Design review of a nanobody against NUDT18

The target is the zebrafish 8-oxo-dGDP phosphatase NUDT18.

Target sequence: MDSQSSILEENLEKILRGEGLEFDSVAEQVDPVTLRKNVCYIVGAVIFNSKEEVLMVQEAKRECYGRWYLPAGRMEECESILEALQREVREEAGIDCQPITLLLVQEQGPRWVRFIFLAEETGGSLKTTAEADDESLQAHWWDRKSPLPLRAHDILSLIDAGLKYRRNPWFPVTQPVDFPCHVVCQRLFLTFISSRADADDRLWLLMSNNNTSHHPRLPIVVSFRTYISKAVSKLIEDCMPSSYISVHIRGILGVQHNGRIPGKTDGICFNTLVLLENTEEGAEIGSPPSLETDCYRWQEVTNQGLKAKIIERIKDGSVLPFQSL

Starting nanobody, numbered sequentially along the chain: QVQLQESGGGLVQAGGSLRLSCTTSGFTFSYYAFSWFRQAPGEEREFVGAISGSGGYTDYADSVKGRFTISRDNAKNTFYLQMNSLKTEDTAVYYCAKDIFGYSYPLTDSYFDYWGQGTQVTVSS

Backbone model:
Amino acid sequence: MDSQSSILEENLEKILRGEGLEFDSVAEQVDPVTLRKNVCYIVGAVIFNSKEEVLMVQEAKRECYGRWYLPAGRMEECESILEALQREVREEAGIDCQPITLLLVQEQGPRWVRFIFLAEETGGSLKTTAEADDESLQAHWWDRKSPLPLRAHDILSLIDAGLKYRRNPWFPVTQPVDFPCHVVCQRLFLTFISSRADADDRLWLLMSNNNTSHHPRLPIVVSFRTYISKAVSKLIEDCMPSSYISVHIRGILGVQHNGRIPGKTDGICFNTLVLLENTEEGAEIGSPPSLETDCYRWQEVTNQGLKAKIIERIKDGSVLPFQSL
Amino acid sequence: QVQLQESGGGLVQAGGSLRLSCTTSGFTFSYYAFSWFRQAPGEEREFVGAISGSGGYTDYADSVKGRFTISRDNAKNTFYLQMNSLKTEDTAVYYCAKDIFGYSYPLTDSYFDYWGQGTQVTVSS
């Protein structure tokens, strides 16, 4: 009985469903990140009513006083990403909400991350001008057509993302899961596909060799000093130094965060889907790139059901997009 | 080297039909979703429609739904925009684009990493 192969396949299925895994140690000693010291997380909500009007808040801050925006704000110590979202919507708009799914992850430099959610109203009542405070002046449902003085126009594409998701919901949904993480990092679902016209595709995953586990695990790269895409590219350069490898970061399968212990669990792990292509003319099509290190190895996915799910996710699946500002 | 090249644009009378092609190279075509966009003079680029990697999923802007059809031919590394019942409002430069994320929600042009150079479609009354 091959219990290690069964464990690996179960873990891969969890990642594909948007669930989490216990966070493995990184290959290097890396100091934990600390919220409000060297990382800043922002949450924002897209919420529609039954008329497809979007929840908007009127800013109280001097720099944008009286202008309108989505409910949004900074995450505070000791809260989960979902708790931060619900708190911000309640404080700024007076509305209770239930998150449905992440729509987009945005990053600006290695230390600023914004999570944009589609959420639904579950209670509360719109904040009125009588309840105005430092958080906001009031909240309204906006028909998306009437003139409204916006704080910034970046929210228009975010609102459109929410409308498009309602038409074509992601399956599975992508929400942050409650797993502690001490750094900002990515777990790589890093794939190579050999495609042939007269045969089924063959699929390979990059696996880590150097851990204390009895079974192979997915590689982890630290993103603290670089953007999501650059951290992946650097791993590739370090272990597959070839000018003929093209790296395609397809999106995010899941987000892990806990936040319960300041300075110890303030990190985020993104489970990231990556596709490699070999662009060398005359290259052998059936084989993944050679590795110049023993830290990693290629593992062929021979379970046909699992292979089909992964390939479908690459060809036709929905993944959480990300955007580097 | 990744390349996308549109063809098939031209002048057509209102009510007529036109078929655009986007030929691609430099990547494994069947792994990617693609979209058509258009831009009229002085206007922002507008989403027209999208097709998934297998071709099993398509989506269209409301303004073209029912008149335009996207398809793909994986053997030729090409995808198409069949435009029927053309209106003068359809006059624009049409662009094809490669989706970064594997299935295109028609959100913004920042979700696409490679673009063609465009082909002019002119609908006369």
């Amino acid at each position: 009985m091959d219990s290690q192969s069964s464990i690996l396949e179960e873990n891969l299925e969890k990642i594909l469903r948007g669930e989490g895994l216990e966070f493995d140690s990184v290959a290097e000693q890396v100091d934990p990140v600390t919220l409000r010291k060297n990382v800043c997380y922002i949450v924002g909500a897209v919420i529609f009513n039954s008329k497809e009007e979007v929840l908007m808040v009127q800013e109280a801050k001097r720099e944008c006083y009286g202008r309108w925006y989505l409910p949004a704000g900074r995450m505070e110590e000791c809260e989960s990403i979902l708790e931060a979202l619900q708190r911000e919507v309640r404080e700024e708009a007076g509305i209770d909400c239930q998150p449905i799914t992440l729509l987009l992850v945005q990053e600006q430099g290695p230390r600023w991350v914004r999570f944009i959610f589609l959420a639904e109203e579950t209670g509360g009542s719109l904040k009125t001008t009588a309840e105005a405070d430092d958080e906001s002046l009031q909240a309204h449902w906006w028909d998306r057509k009437s003139p409204l003085p916006l704080r910034a126009h970046d929210i228009l594409s975010l609102i459109d993302a929410g409308l498009k998701y309602r038409r074509n919901p992601w399956f599975p949904v992508t929400q942050p899961v409650d797993f502690p993480c001490h750094v900002v990092c990515q777990r790589l679902f890093l794939t190579f596909i050999s495609s042939r016209a007269d045969a089924d595709d063959r699929l390979w995953l990059l696996m880590s060799n150097n851990n204390t586990s009895h079974h192979p695990r997915l590689p982890i790269v630290v993103s603290f000093r670089t953007y999501i895409s650059k951290a992946v590219s650097k791993l590739i350069e370090d272990c597959m130094p070839s000018s003929y490898i093209s790296v395609h970061i397809r999106g995010i399968l899941g987000v892990q965060h806990n936040g319960r212990i300041p300075g110890k669990t303030d990190g985020i792990c993104f489970n990231t889907l990556v596709l490699l292509e070999n662009t060398e003319e005359g290259a052998e099509i059936g084989s993944p790139p050679s590795l110049e290190t023993d830290c990693y190895r290629w593992q062929e996915v021979t379970n046909q059901g699992l292979k089909a799910k992964i390939i479908e996710r690459i060809k036709d699946g929905s993944v959480l997009p990300f955007q580097s500002l | 080297q990744v390349q996308l090249q549109e063809s098939g644009g031209g002048l057509v009378q209102a009510g007529g039909s036109l078929r655009l092609s986007c030929t691609t190279s430099g990547f494994t075509f069947s792994y990617y979703a693609f979209s058509w966009f258009r831009q009229a003079p002085g206007e922002e680029r507008e989403f027209v429609g999208a097709i998934s990697g297998s071709g099993g999923y398509t989506d269209y802007a409301d303004s073209v739904k029912g008149r335009f059809t996207i398809s793909r031919d994986n053997a030729k590394n090409t995808f198409y925009l069949q435009m029927n019942s053309l209106k003068t409002e359809d006059t624009a430069v049409y662009y094809c684009a490669k989706d970064i994320f594997g299935y295109s929600y028609p959100l913004t042009d920042s979700y696409f990493d490679y673009w063609g150079q465009g082909t002019q479609v002119t609908v006369s009354s």

All structures and binding effects described here are computed predictions, not laboratory measurements.

The first variant changes binder Tyr105 to Phe and Pro106 to Gly, both in CDR3. Tyr105 rests against target Lys164 and Trp170, while Pro106 has no stable contact. Predicted binding is essentially unchanged, so the starting design remains the template. Phe105 keeps those partners and adds target Leu103, Ala161 and Pro321, suggesting the hydroxyl is dispensable here.

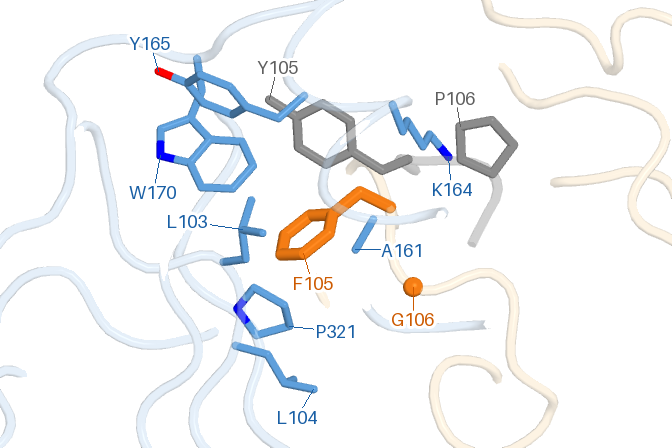
Tyr105 to Phe and Pro106 to Gly, with old side chains gray, new ones orange and target residues, including Lys164 and Trp170, blue. Dashes in these pictures mark polar contacts in a single prediction; the discussion ignores those that don't recur across predictions.

Pro106 to Gly is next paired with Tyr111 to Trp, replacing a ring that lies against target Leu104 and Pro321. Again the prediction hardly moves. Trp111 also reaches target Gln323, but binder Tyr105 leaves its partners, so gains and losses may cancel.

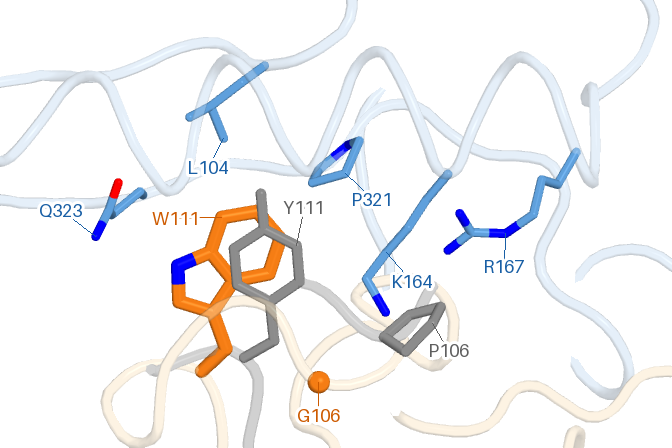
Tyr111 to Trp and Pro106 to Gly, with target Leu104, Pro321 and Gln323.

Another variant combines Ser104 to Thr with Pro106 to Gly; neither original residue holds a lasting contact. This is predicted to improve binding and becomes the template. Thr104 meets target Trp170, and Gly106 grazes target Lys164. The added methyl and a more flexible loop may work together.

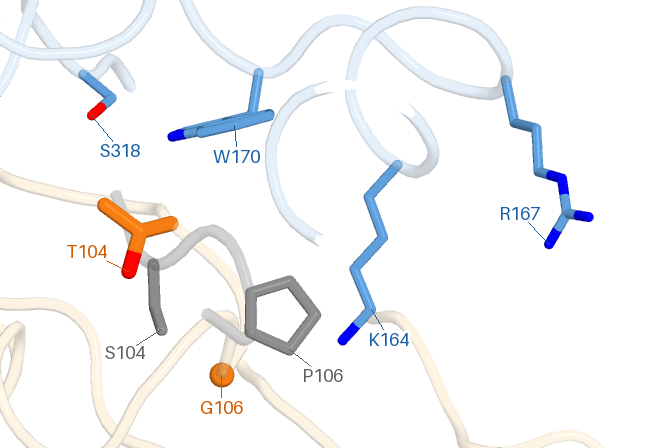
Ser104 to Thr and Pro106 to Gly, with target Lys164 and Trp170.

On this template come Thr104 to Leu, Leu107 to Asp and Asp109 to Glu. Thr104 touches target Trp170, Leu107 sits against target Ala161, Lys164 and Trp170, and Asp109 has no regular partner. The set is predicted to impair binding. Leu104 moves to target Asn168, while Asp107 forms a salt bridge with target Lys164 but lies near target Asp160. Charge repulsion and lost packing on the tryptophan are plausible costs.

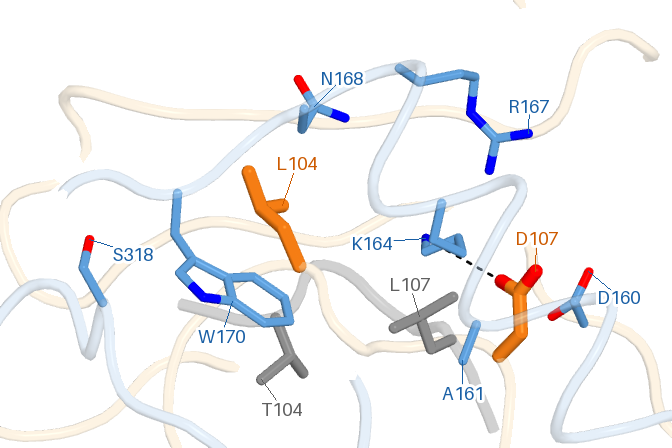
Leu107 to Asp and Thr104 to Leu, with target Asp160, Lys164 and Trp170.

Ser54 to Asn and Gly102 to Asp are tried together. Ser54 hydrogen bonds to target Asp316, and Gly102 brushes target Arg250, Gly317 and Ser318. Predicted binding is severely impaired. The nanobody cannot be placed reliably, so contacts offer no explanation.

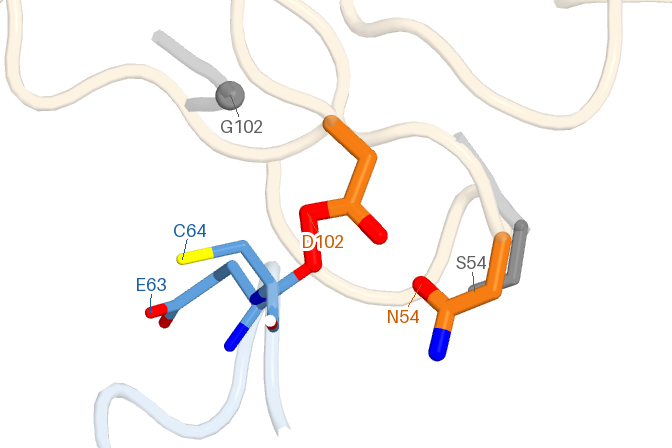
Gly102 to Asp and Ser54 to Asn, with the old binder overlaid on the new pose and target Glu63 and Cys64 drawn.

Asp99 to Glu alters a residue without a stable contact, and the accompanying Thr104 to Ser trims the side chain on target Trp170. The pair probably impairs predicted binding. Ser104 still reaches that tryptophan, but binder Tyr105 no longer does, which may be the cost.

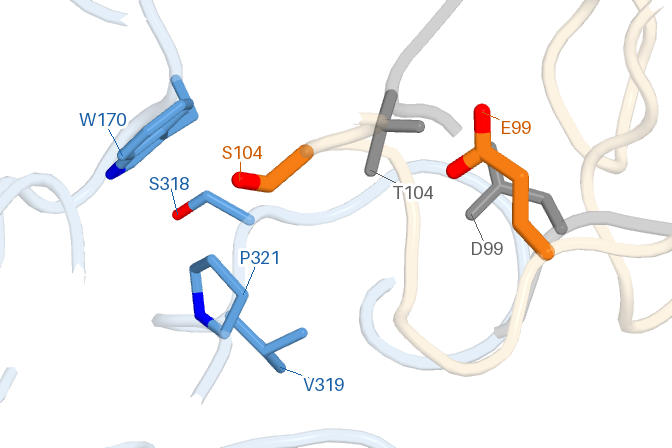
Thr104 to Ser and Asp99 to Glu, with target Trp170 and Ser318.

Thr104 to Ser is then combined with Phe101 to Tyr, where the phenyl ring lies against target Arg250, Pro321 and Phe322. Binding is predicted to improve, and both mutations enter the template. Tyr101 stays on target Pro321, and its backbone hydrogen bonds to target Ser318 and Val319. Ser104 only skims target Trp170, while the Gly106 backbone bonds to target Lys164. Because the new bonds use the binder's main chain, a better seated loop seems the likely reason.

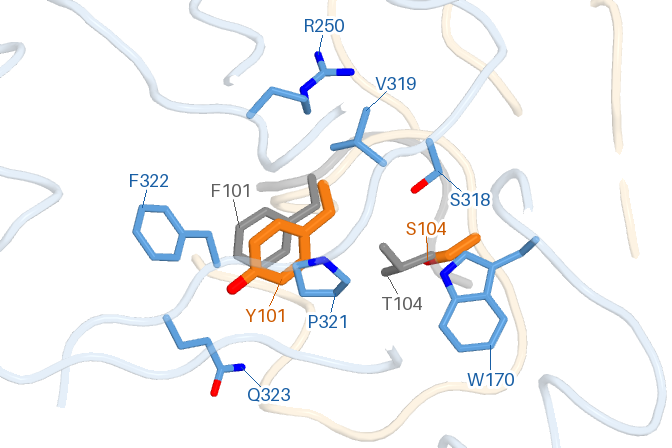
Phe101 to Tyr and Thr104 to Ser, with target Trp170, Ser318, Val319 and Pro321.

The next variant takes Tyr101 to Phe and Ser110 to Ala. Tyr101 holds those backbone bonds, whereas Ser110 lightly touches target Gln323. The pair is predicted to impair binding greatly. Ala110 sits much as serine did, but Phe101 lies against target Pro321 and Phe322 without the bonds, a likely source of the loss.

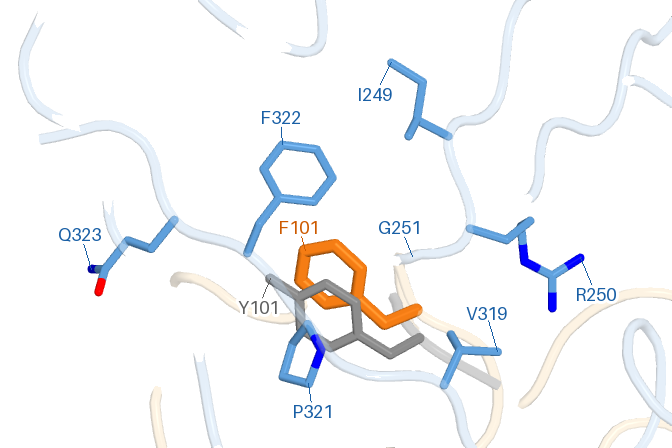
Tyr101 to Phe, with target Val319, Pro321 and Phe322.

Tyr101 to Phe is also tried with Gly106 to Ser, at the glycine bonded to target Lys164. Modelled binding is again sharply impaired. Both positions lose their backbone bonds, and binder Leu107 leaves target Trp170, consistent with an unseated loop.

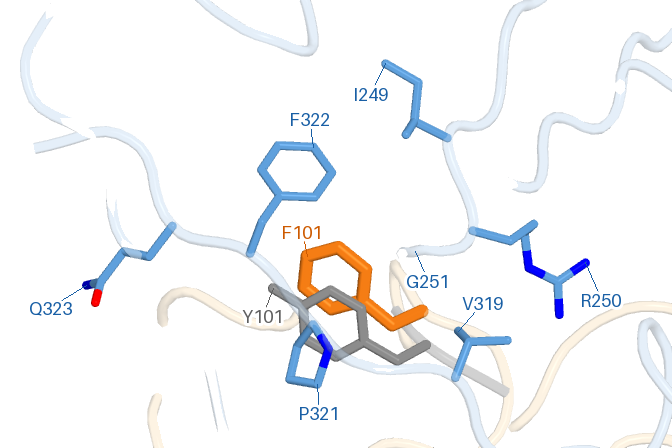
Tyr101 to Phe, with target Arg250, Val319 and Pro321.

Thr28 to Lys, Tyr101 to Trp and Tyr105 to Trp follow. Thr28 hydrogen bonds to target Glu277, and Tyr105 to target Asn168. Together they are predicted to impair binding heavily. Lys28 reaches target Ile193, Trp105 meets target Lys164 and Trp170, and Trp101 spreads over target Arg250 and Pro321 through Gln323. Broader packing apparently fails to replace the backbone bonds lost at binder positions 101 and 106.

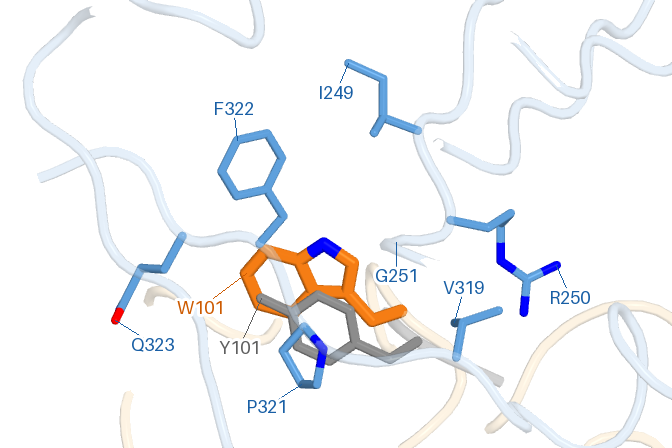
Tyr101 to Trp, with target Arg250, Pro321, Phe322 and Gln323.

Phe34 to Met, at a position with no lasting target contact, is paired with Tyr101 to Phe. A large impairment of binding is predicted. Met34 finds no partner, Phe101 rests only on target Phe322, and the same backbone bonds vanish. These repeated losses point to Tyr101 as important in this pose, though it is never changed alone.

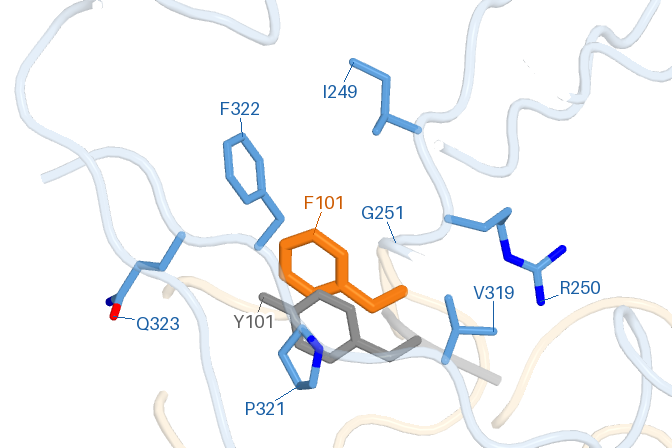
Tyr101 to Phe, with target Val319 and Phe322.

A further variant joins Gly56 to Arg, Lys98 to Arg, Tyr101 to Phe and Gly106 to Pro. Gly56 grazes target Asp316, Lys98 has no stable partner, and the other two supply the loop's backbone bonds. The combination is predicted to improve binding slightly and becomes the template. The pose shifts, with salt bridges from Arg56 to target Glu312 and Asp316 and from Arg98 to target Glu277. Phe101 now lies against target Ile249 and Arg250, Pro106 is disengaged, and binder Thr28 loses its bonds. Pairing arginines with acidic residues plausibly offsets the loss of Tyr101.

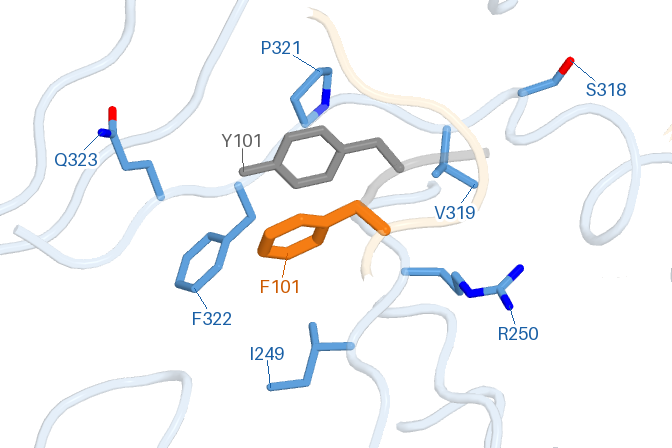
Tyr101 to Phe, with target Ile249, Arg250 and Ser318.

Next come Thr28 to Lys, Ala33 to Ser, Phe34 to Met and Tyr57 to Arg. Thr28 now skims target Ser195, Tyr57 lies against target Trp170 and Asp316, and the others lack steady contacts. Predicted binding improves slightly, and all four are carried forward. Lys28 rests on target Ile193, Arg57 keeps target Trp170, and binder Tyr32 regains a hydrogen bond to target His248. Ser33 and Met34 could act only indirectly, and no single mutation can be credited.

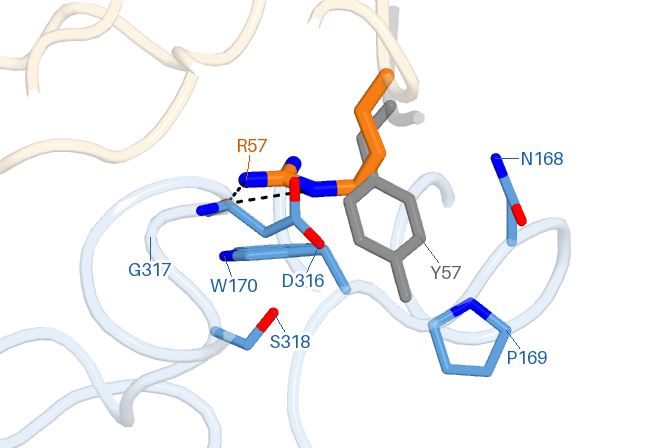
Tyr57 to Arg, with target Trp170 and Asp316.

Phe101, now only brushing target Ile249, Arg250 and Phe322, is changed to Trp, alongside Pro106 to Gly at a disengaged position. Predicted binding stays level, and the template stands. Trp101 contacts target Leu104, Pro321 and Gln323 and bonds to the backbone of target Phe322. Binder Tyr32 loses its bond to target Glu277, perhaps cancelling the gain.

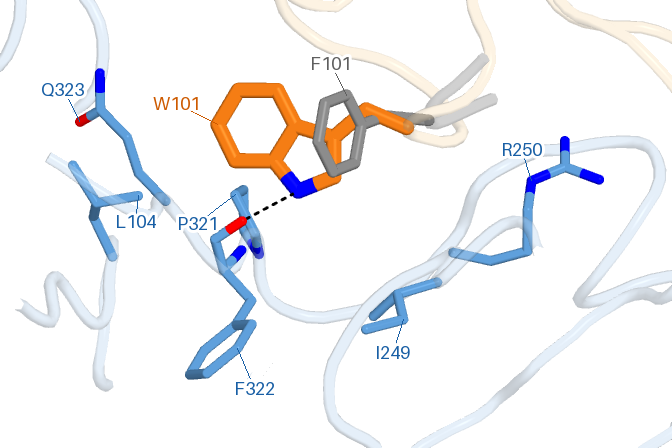
Phe101 to Trp, with target Leu104, Pro321 and Phe322.

Another variant carries Arg57 to Ile, Phe101 to Val and Gly102 to Asn. Arg57 lies on target Trp170, while the other two lightly touch the area around target Arg250. No appreciable change in binding is predicted. Ile57 keeps the tryptophan contact, Val101 remains loosely engaged, and Asn102 hydrogen bonds to target Arg250 and the Ile314 backbone. This pose seems not to need a ring at binder position 101.

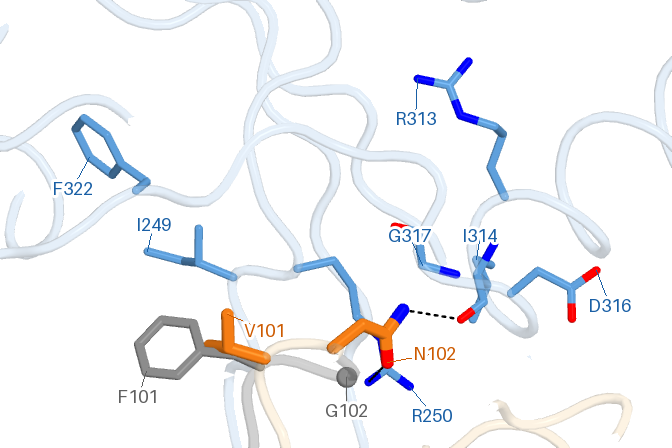
Gly102 to Asn and Phe101 to Val, with target Arg250, Ile314 and Gly317.

Phe101 to Trp alone enlarges that lightly engaged ring. It is predicted to leave binding about the same. Trp101 settles against target Ile249, where extra bulk apparently adds little.

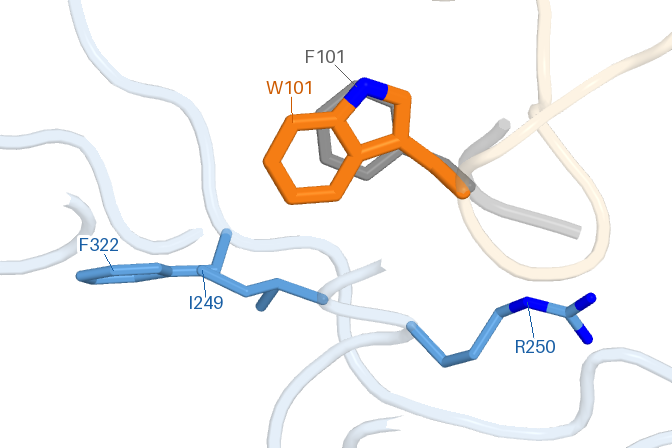
Phe101 to Trp, with target Ile249, Arg250 and Phe322.

Phe101 to Trp is then joined by framework Lys65 to Glu and by Asp109 to Glu, both at sites without stable contacts. The predicted effect is neutral. Trp101 lies against target Arg250 and Pro321, and neither glutamate finds a partner, which may be why they are tolerated.

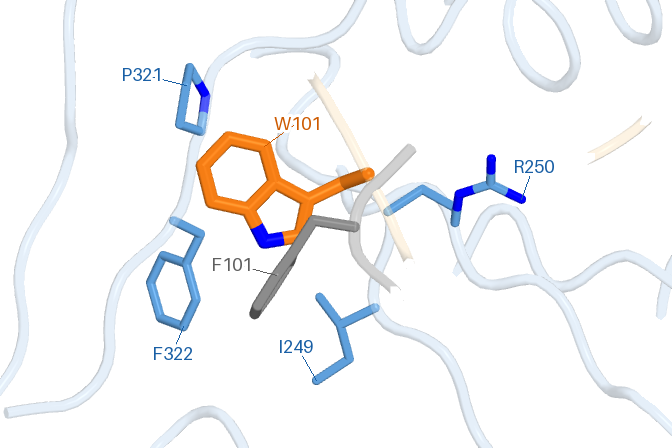
Phe101 to Trp, with target Arg250 and Pro321.

Lys65 to Glu and Phe101 to Trp are also combined with Pro106 to Gly; of the old residues, only Phe101 touches the target. Computed binding is once more about level. Trp101 meets target Ile249 and Gly106 grazes target Ser157, while binder Tyr32 loses its bond to target Glu277, possibly an even trade.

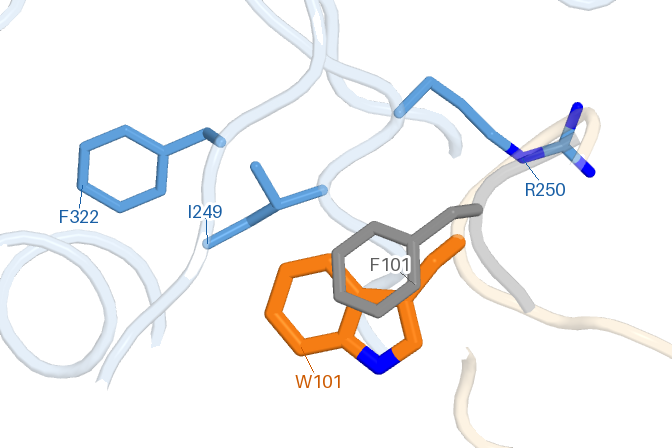
Phe101 to Trp, with target Ile249 and Phe322.

The best design overall carries Thr28 to Lys, Ala33 to Ser, Phe34 to Met, Gly56 to Arg, Tyr57 to Arg and Lys98 to Arg, with positions 101, 104 and 106 back at their starting residues. It is predicted to bind far better than the starting nanobody, and its interface is modelled with confidence.

Final sequence: QVQLQESGGGLVQAGGSLRLSCTTSGFKFSYYSMSWFRQAPGEEREFVGAISGSGRRTDYADSVKGRFTISRDNAKNTFYLQMNSLKTEDTAVYYCARDIFGYSYPLTDSYFDYWGQGTQVTVSS

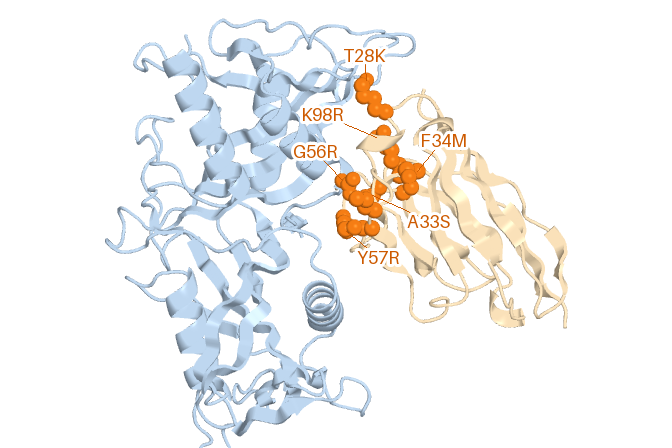
The final complex, with the target pale blue, the binder pale orange and side chains that differ from the start as orange spheres.

The predictions favor a binder that meets this target's acidic residues with positive charge: Arg56 for target Glu312 and Asp316, and Arg98 for target Glu277, although these arrive together with other mutations. Binder Asp59 supplies the opposite pairing with target Lys164. The favored designs also keep aromatic hydrogen bond donors in CDR1, with Tyr31 against target Ile193, Asp201 and Lys315, and Tyr32 at target His248 and Glu277. Small residues at binder positions 52 to 54 fit beside target Lys315 and Asp316, while binder Arg57, Tyr103 and Tyr105 provide broad side chains to cover target Trp170 and Pro321.

Binder position 101 depends on the pose: tyrosine is favored before the arginines arrive, whereas Phe, Trp and Val all appear acceptable afterward. The predictions argue against combining Asn54 with Asp102 in the binder and, more tentatively, against replacing binder Leu107 with an acid near target Asp160. Larger aromatic rings in CDR3 bring no predicted gain simply by touching more of the target.